User: How can a nanobody grip a largely helical surface where greasy side chains lie among charged ones? The target is a DUF488 domain-containing protein from Methanosarcina sp. Ant1.

Target: MLSQTYAANVENIRQSYPNAEFVAVMRDRPLCKYSYREYSLVPSKKLIANYNKSQRTKDDWEQFTLRFLEEMQPHVPSVAILRTAKRAQSKDIFLVSHEGPECGERCHRFLLLDLMSNVAKENGFEIKVIR

Starting nanobody: QVQLVESGGGSAQPGGSLRLSCAVSGSTSGFFSLGWFRQAPGKQRELVARITTSSGSTNYADSVKGRFTISRDNGWNTVYLQSNSLKPEDSAVYYCNVVRFNFKGFRLENYWGQGTQVTVSS

Co-folded model of the target and the binder:
């Protein structure tokens, strides 16, 4: 199963999912206990800064999304996405970022859920995704 | 493979209307956006209107806001541009565009139609 959470919520999730892997997809070191960090899946510092300085309209988020997809095209992040999707067939995996629920789904961890789900389908398998 | 075929171009009087259509064939998997671009003689190709598949959000060039409307069918097999209050400045070849993320090749891809001419008499 593949899902997401934010760093401040990891310990609450661990109570219900004691064997889950918590994969940090954030630039700063989280203060929570996590399994490992996946730096290749973090938006560039410039991309985050440009969005944070914007008016954060729907158009601004769509530009963020397009740029993030471009950043995930290289070999390293693309392999990490496929590997994580494959592992989610047999493990409970939570993608962890800093942004809390106040951002809604405007966070790269949700874009990664969509990428991993679609990559699984294109490679002939399915993963259970809980948003 | 994605293939795009534009139709609905032609001549109009100033203040008139044309409805452009773009038939989309092939897989709709991974579509990020569908849109219309135009190119007048001696000018660079420019965005006219775009619609994003995930949100349905639309974006228009300032020169067409309030006059042009982009729309699509539920299956993303047809994209429309309703072009109202036409001006001589709108004369151009109009191109349909699809931006697709190919999840197998892990690449953003751009697909273009062959274009349809719009001519507004001066």
């Amino acid at each position: 199963m593949l899902s997401q959470t934010y760093a401040a919520n990891v310990e609450n999730i661990r109570q219900s999912y004691p064997n889950a892997e918590f994969v940090a997809v954030m630039r700063d070191r989280p203060l929570c206990k996590y399994s490992y960090r996946e730096y290749s899946l973090v938006p560039s510092k410039k991309l985050i800064a440009n969005y944070n300085k914007s008016q954060r309209t729907k158009d601004d988020w769509e530009q963020f999304t397009l740029r993030f997809l471009e950043e995930m095209q290289p070999h390293v992040p693309s392999v990490a996405i496929l590997r994580t999707a494959k592992r989610a067939q047999s493990k409970d995996i939570f993608l962890v970022s800093h942004e809390g629920p106040e951002c809604g789904e405007r966070c790269h961890r949700f874009l990664l859920l969509d990428l991993m789900s679609n990559v699984a389908k294109e490679n002939g398998f399915e993963i259970k995704v809980i948003r | 493979q994605v293939q795009l075929v534009e139709s609905g171009g032609g001549s109009a009087q100033p203040g008139g209307s044309l409805r452009l259509s773009c038939a989309v064939s092939g897989s709709t998997s991974g579509f990020f956006s569908l849109g219309w671009f135009r190119q007048a003689p001696g000018k660079q190709r420019e965005l006219v209107a775009r619609i994003t598949t995930s949100s349905g959000s639309t974006n228009y060039a300032d020169s067409v806001k309030g006059r042009f409307t982009i729309s699509r069918d539920n299956g993303w097999n047809t994209v429309y541009l309703q072009s109202n209050s036409l001006k001589p400045e709108d004369s151009a070849v109009y191109y349909c565009n699809v931006v697709r993320f190919n999840f197998k090749g892990f690449r953003l891809e751009n697909y273009w139609g062959q274009g349809t001419q719009v001519t507004v008499s001066s």

Advisor: It has to cover nonpolar surface while leaving polar groups with either water or a bonding partner. All structures and outcomes here are computed, and none has been tested by experiment.

Initially, the binder's CDR3 loop sets Phe101, Phe103, Phe106 and Leu108 against a patch that includes target Leu69, Ile81, Leu115 and Val119. In CDR1, Phe32 meets target Glu62, Thr65 and Leu66, while CDR2 hydrogen-bonds to target Asp59 and Glu62. Each replacement is made in the incumbent, the best design so far, and judged against it.

User: What happens with alanine in place of Phe103?

Advisor: It is predicted to impair binding severely. The ring lies against target Leu115, Asn118, Val119 and Glu122, and without it the binder cannot be placed reliably. A methyl group probably covers too little of that surface.

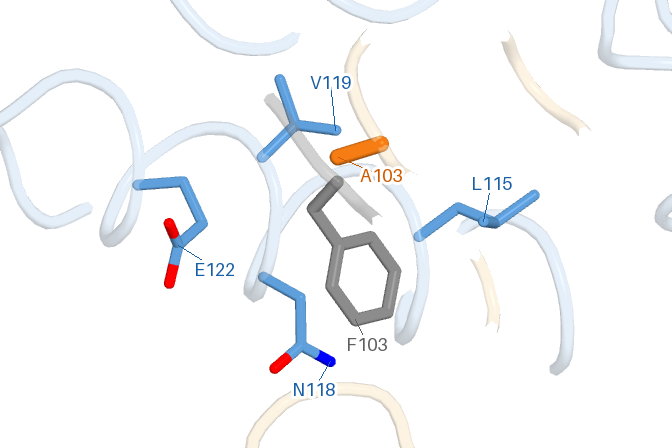
Alanine (orange) in place of Phe103 (gray), laid onto the earlier pose, with target Leu115, Asn118, Val119 and Glu122 in blue. Each close-up shows one of several predicted models, with close polar atoms joined by dashes; the discussion ignores those that don't recur across predictions.

User: And lysine in place of Arg107?

Advisor: Predicted binding is essentially unchanged, so the incumbent stays. Arginine hydrogen-bonds to the backbone of target Gln73, whereas lysine only grazes that residue, suggesting that the bond contributes little.

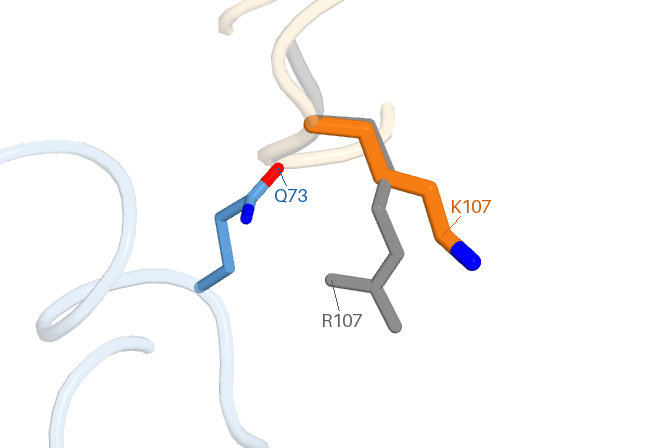
Lysine in place of Arg107, beside target Gln73.

User: What about isoleucine in place of Phe106?

Advisor: This replacement is predicted to impair binding. Isoleucine keeps the ring's contacts with target Ser78, Ile81 and Val119 but loses Met72 and Gln73. Hydrogen bonds from binder Asn59 to target Asp59 and from binder Arg107 to target Gln73 also disappear, so the smaller, branched side chain may seat the binder less well.

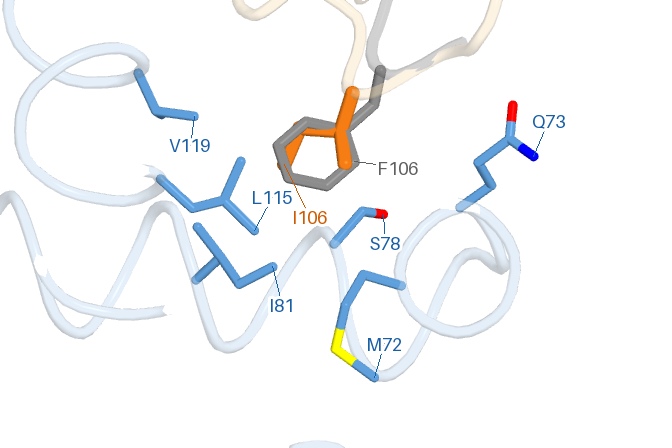
Isoleucine in place of Phe106, among target Met72, Gln73, Ser78, Ile81 and Val119.

User: Tyrosine in place of Phe106?

Advisor: That is predicted to impair binding greatly. Phenylalanine nestles among target Met72, Ile81, Val119 and their neighbours, but the tyrosine design has no dependable docking arrangement. The added hydroxyl may lack room or a polar partner.

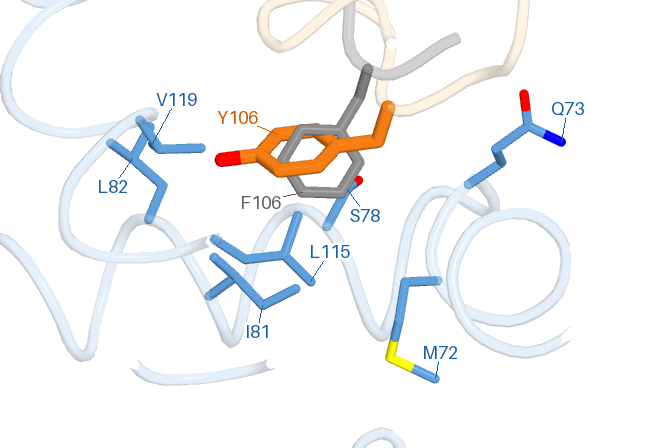
Tyrosine in place of Phe106, laid onto the earlier pose near target Met72, Ile81, Leu82 and Val119.

User: How does leucine in place of Phe103 fare?

Advisor: It is predicted to impair binding sharply. The ring's fit against target Leu115, Asn118, Val119 and Glu122 gives way to an uncertain placement of the whole binder. Hydrophobicity alone seems insufficient here, and a broad, flat face may be needed.

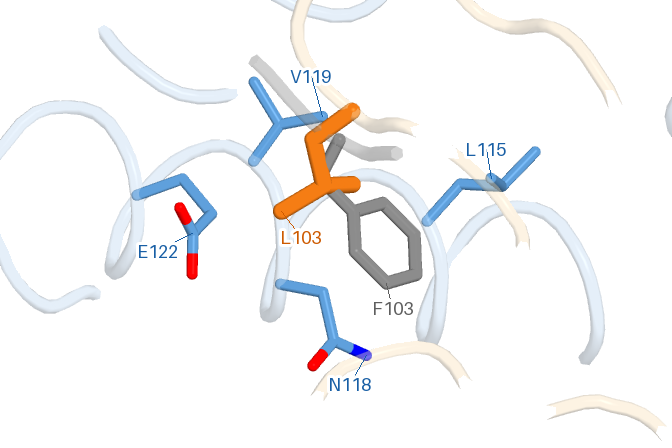
Leucine in place of Phe103, laid onto the earlier pose by target Leu115, Asn118, Val119 and Glu122.

User: And valine in place of Phe32?

Advisor: Valine is predicted to impair binding. It still touches target Leu66 but gives up Glu62 and Thr65, probably because it is too short to span that stretch of helix.

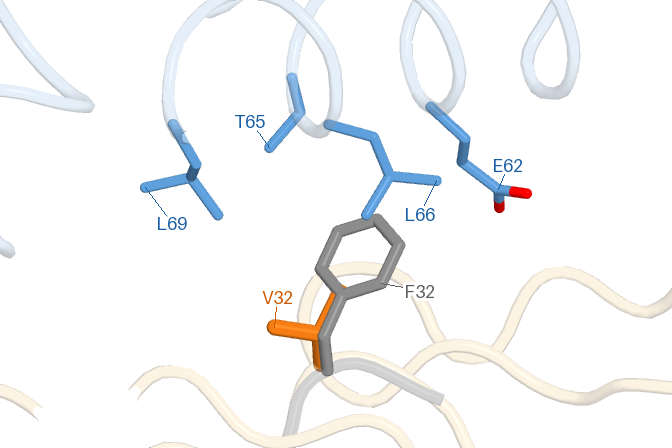
Valine in place of Phe32, with target Glu62, Thr65, Leu66 and Leu69.

User: What about tyrosine in place of Phe103?

Advisor: It is predicted to improve binding, and this design becomes the incumbent. Tyrosine meets the same target residues, Leu115, Asn118, Val119 and Glu122, while binder Phe106 loses touch with target Met72. The contacts do not explain the gain. The hydroxyl may suit the polar neighbours, though no new hydrogen bond appears.

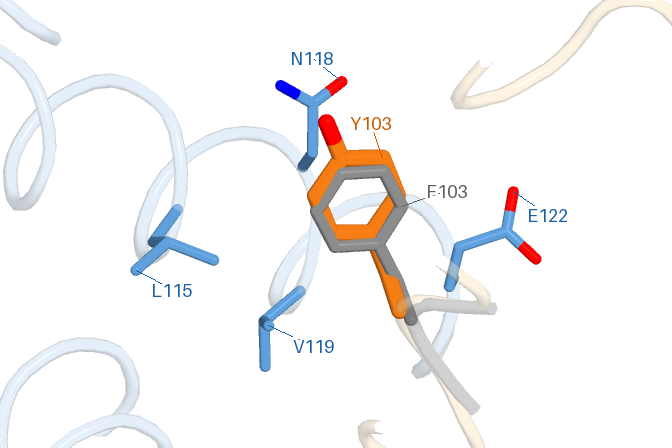
Tyrosine in place of Phe103, against target Leu115, Asn118, Val119 and Glu122.

User: Leucine in place of Ser55?

Advisor: This is predicted to improve binding, so Leu55 joins Tyr103 in the incumbent. Serine offers only a hydrogen bond to target Glu62. Leucine bonds to that residue through its backbone and also rests against target Lys58, Trp61 and Glu62. The gain plausibly comes from covering the tryptophan and the nonpolar stems of the charged side chains.

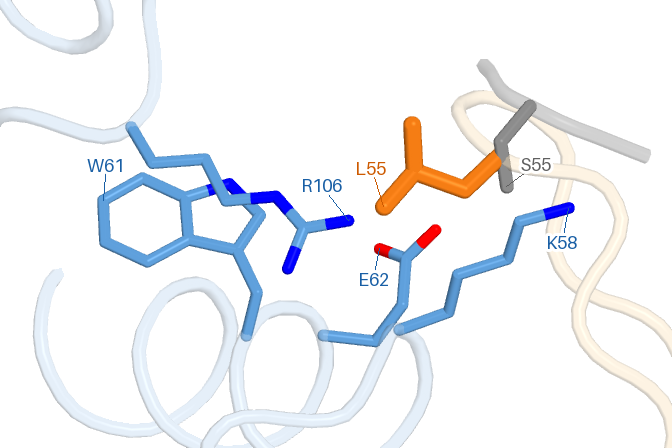
Leucine in place of Ser55, with target Lys58, Trp61, Glu62 and Arg106.

User: With Leu55 present, what does phenylalanine in place of Tyr103 do?

Advisor: The reversal is predicted to impair binding. Position 103 keeps the same partners, but binder Leu55 loses contact with target Trp61. Tyrosine is thus favored with either serine or leucine at position 55, and it stays.

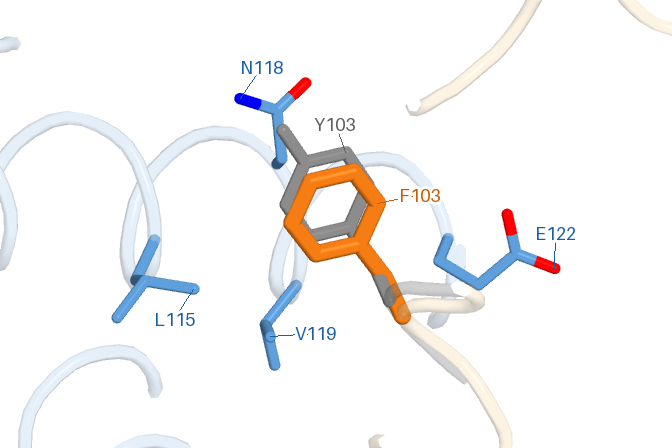
Phenylalanine in place of Tyr103, against target Leu115, Asn118, Val119 and Glu122.

User: How about valine in place of Ser54?

Advisor: It is predicted to impair binding severely. Serine only brushes target Glu62, yet with valine no trustworthy complex emerges. So faint a contact does not explain the loss, though a branched side chain might distort the CDR2 turn.

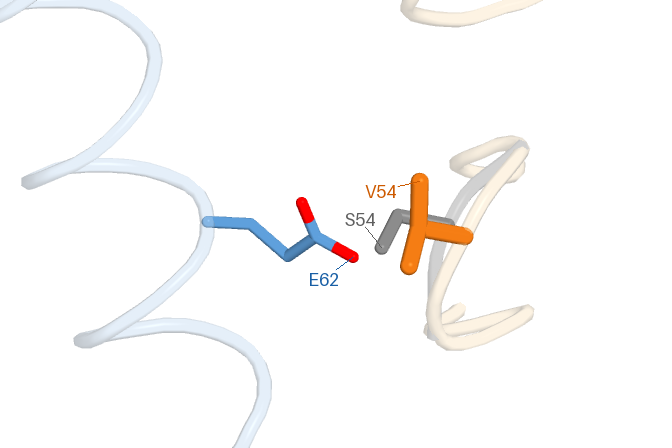
Valine in place of Ser54, laid onto the earlier pose near target Glu62.

User: What does tyrosine in place of Phe106 do in the current incumbent?

Advisor: Again it is predicted to impair binding greatly. Phenylalanine here contacts target Ser78, Ile81 and Val119, while tyrosine leaves the binder's position unresolved. The same hydroxyl that suits position 103 seems poorly tolerated in these mostly nonpolar surroundings.

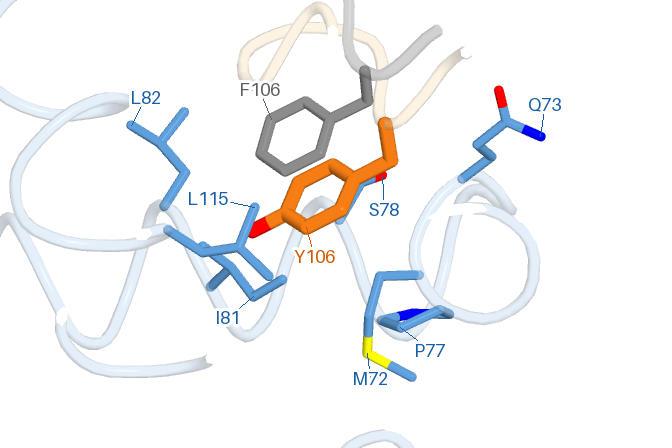
Tyrosine in place of Phe106, laid onto the earlier pose among target Met72, Ser78, Ile81 and Leu115.

User: And valine in place of Thr52?

Advisor: Binding is predicted to stay about level, and Thr52 is kept. The similarly shaped valine still touches target Glu62 but cannot make threonine's hydrogen bond, and binder Phe32 loses its Glu62 contact. New hydrogen bonds may compensate, from binder Ser57 to target Glu62 and from the binder's Leu55 backbone to target Lys58.

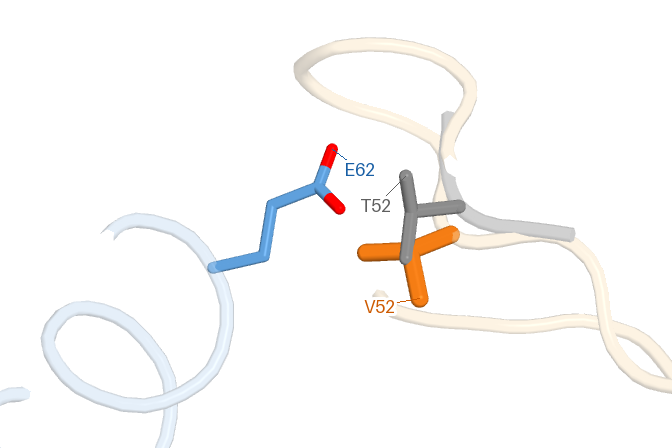
Valine in place of Thr52, beside target Glu62.

User: Tyrosine in place of Leu108?

Advisor: The replacement is predicted to impair binding. Leucine fits against target Leu66, Leu69 and Glu70, and its backbone hydrogen-bonds to target Gln73. Tyrosine retains only Leu69, and the binder sits differently, perhaps because the bulkier ring cannot fit the original arrangement.

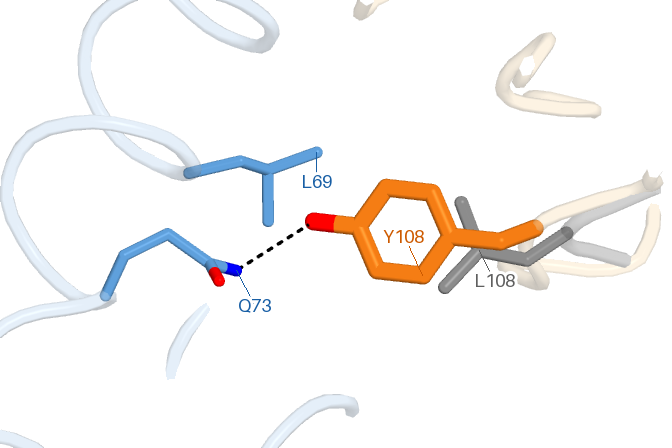
Tyrosine in place of Leu108, with the old binder laid onto the new pose near target Leu69 and Gln73.

User: What about leucine in place of Phe32?

Advisor: Leucine is predicted to impair binding heavily. It trades target Glu62, Thr65 and Leu66 for Leu69, which binder Leu108 stops touching. A new hydrogen bond from binder Ser54 to target Glu62 apparently cannot make up for this. Together with the valine result, this suggests that the position needs the ring's shape.

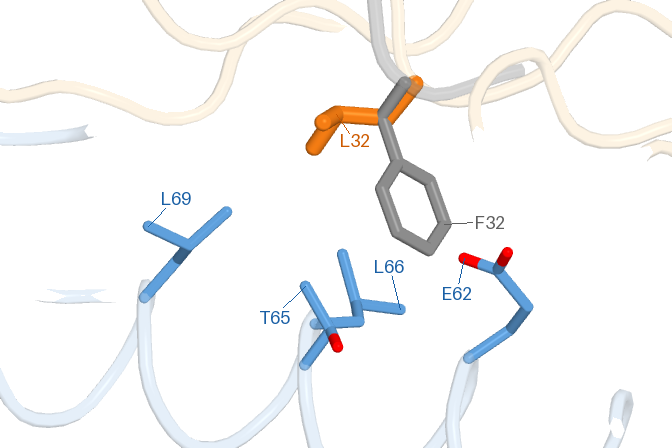
Leucine in place of Phe32, with target Glu62, Thr65, Leu66 and Leu69.

User: And glycine in place of Arg50?

Advisor: That is predicted to impair binding severely. Arginine only skims target Asp59 and Gln63, and glycine makes no consistent contact. Those contacts hardly account for the effect. Arginine may support the binder's own structure or complement the nearby negative charge.

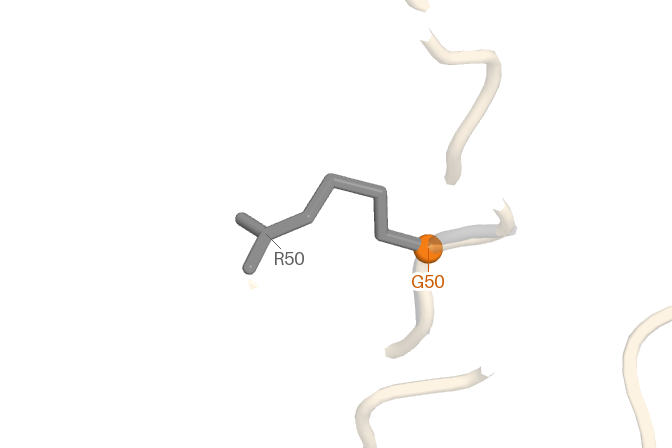
Glycine in place of Arg50, with the old binder laid onto the new pose and no target residue close enough to draw.

User: How does aspartate in place of Ser57 fare?

Advisor: It is predicted to impair binding greatly. Serine lightly touches target Lys58, Asp59 and Glu62, whereas aspartate leans on Lys58 alone. Binder Arg50 gains a salt bridge to target Glu62, but binder Phe32 loses that residue, and binder Leu55 loses target Lys58 and Trp61. Another negative charge near the target's acids may push the loop out of place.

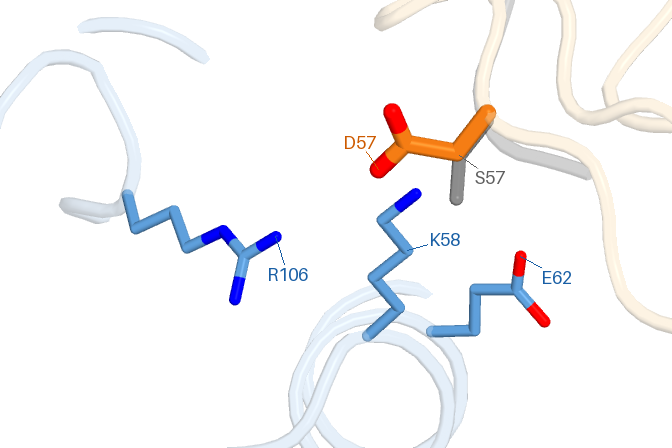
Aspartate in place of Ser57, with the old binder laid onto the new pose near target Lys58, Glu62 and Arg106.

User: Which design is best overall?

Advisor: The one with tyrosine in place of Phe103 and leucine in place of Ser55. Together they are predicted to improve binding greatly over the start, and the interface is modelled with confidence.

Final nanobody: QVQLVESGGGSAQPGGSLRLSCAVSGSTSGFFSLGWFRQAPGKQRELVARITTSLGSTNYADSVKGRFTISRDNGWNTVYLQSNSLKPEDSAVYYCNVVRFNYKGFRLENYWGQGTQVTVSS

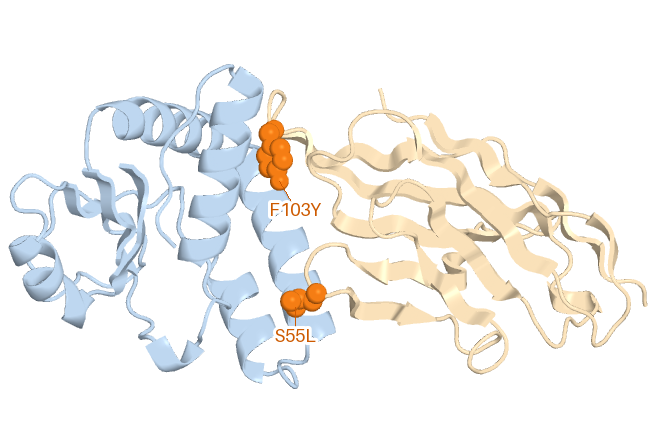
The whole final complex, with the target pale blue, the binder pale orange, and binder Leu55 and Tyr103 as orange spheres.

User: So what does this target want from a binder?

Advisor: The predictions favor hydrophobic side chains of particular shapes. In CDR3, they favor an aromatic ring at 103, preferably tyrosine, against target Leu115, Asn118, Val119 and Glu122; phenylalanine at 106 against target Ser78, Ile81 and Val119; and leucine at 108 against target Leu66, Leu69 and Glu70. Binder Phe101 also covers target Leu69 and Leu115, though no replacement tests it.

Around target Glu62, they favor phenylalanine at binder position 32 and leucine at 55, with Arg50, Ser54 and Ser57 retained despite their light contacts. The side-chain hydrogen bonds of binder Thr52 and Arg107 appear dispensable.

On the binder, the predictions argue against swapping the rings at 32, 103 or 106 for aliphatic groups, and against tyrosine at 106 or 108, valine at 54, glycine at 50 and aspartate at 57.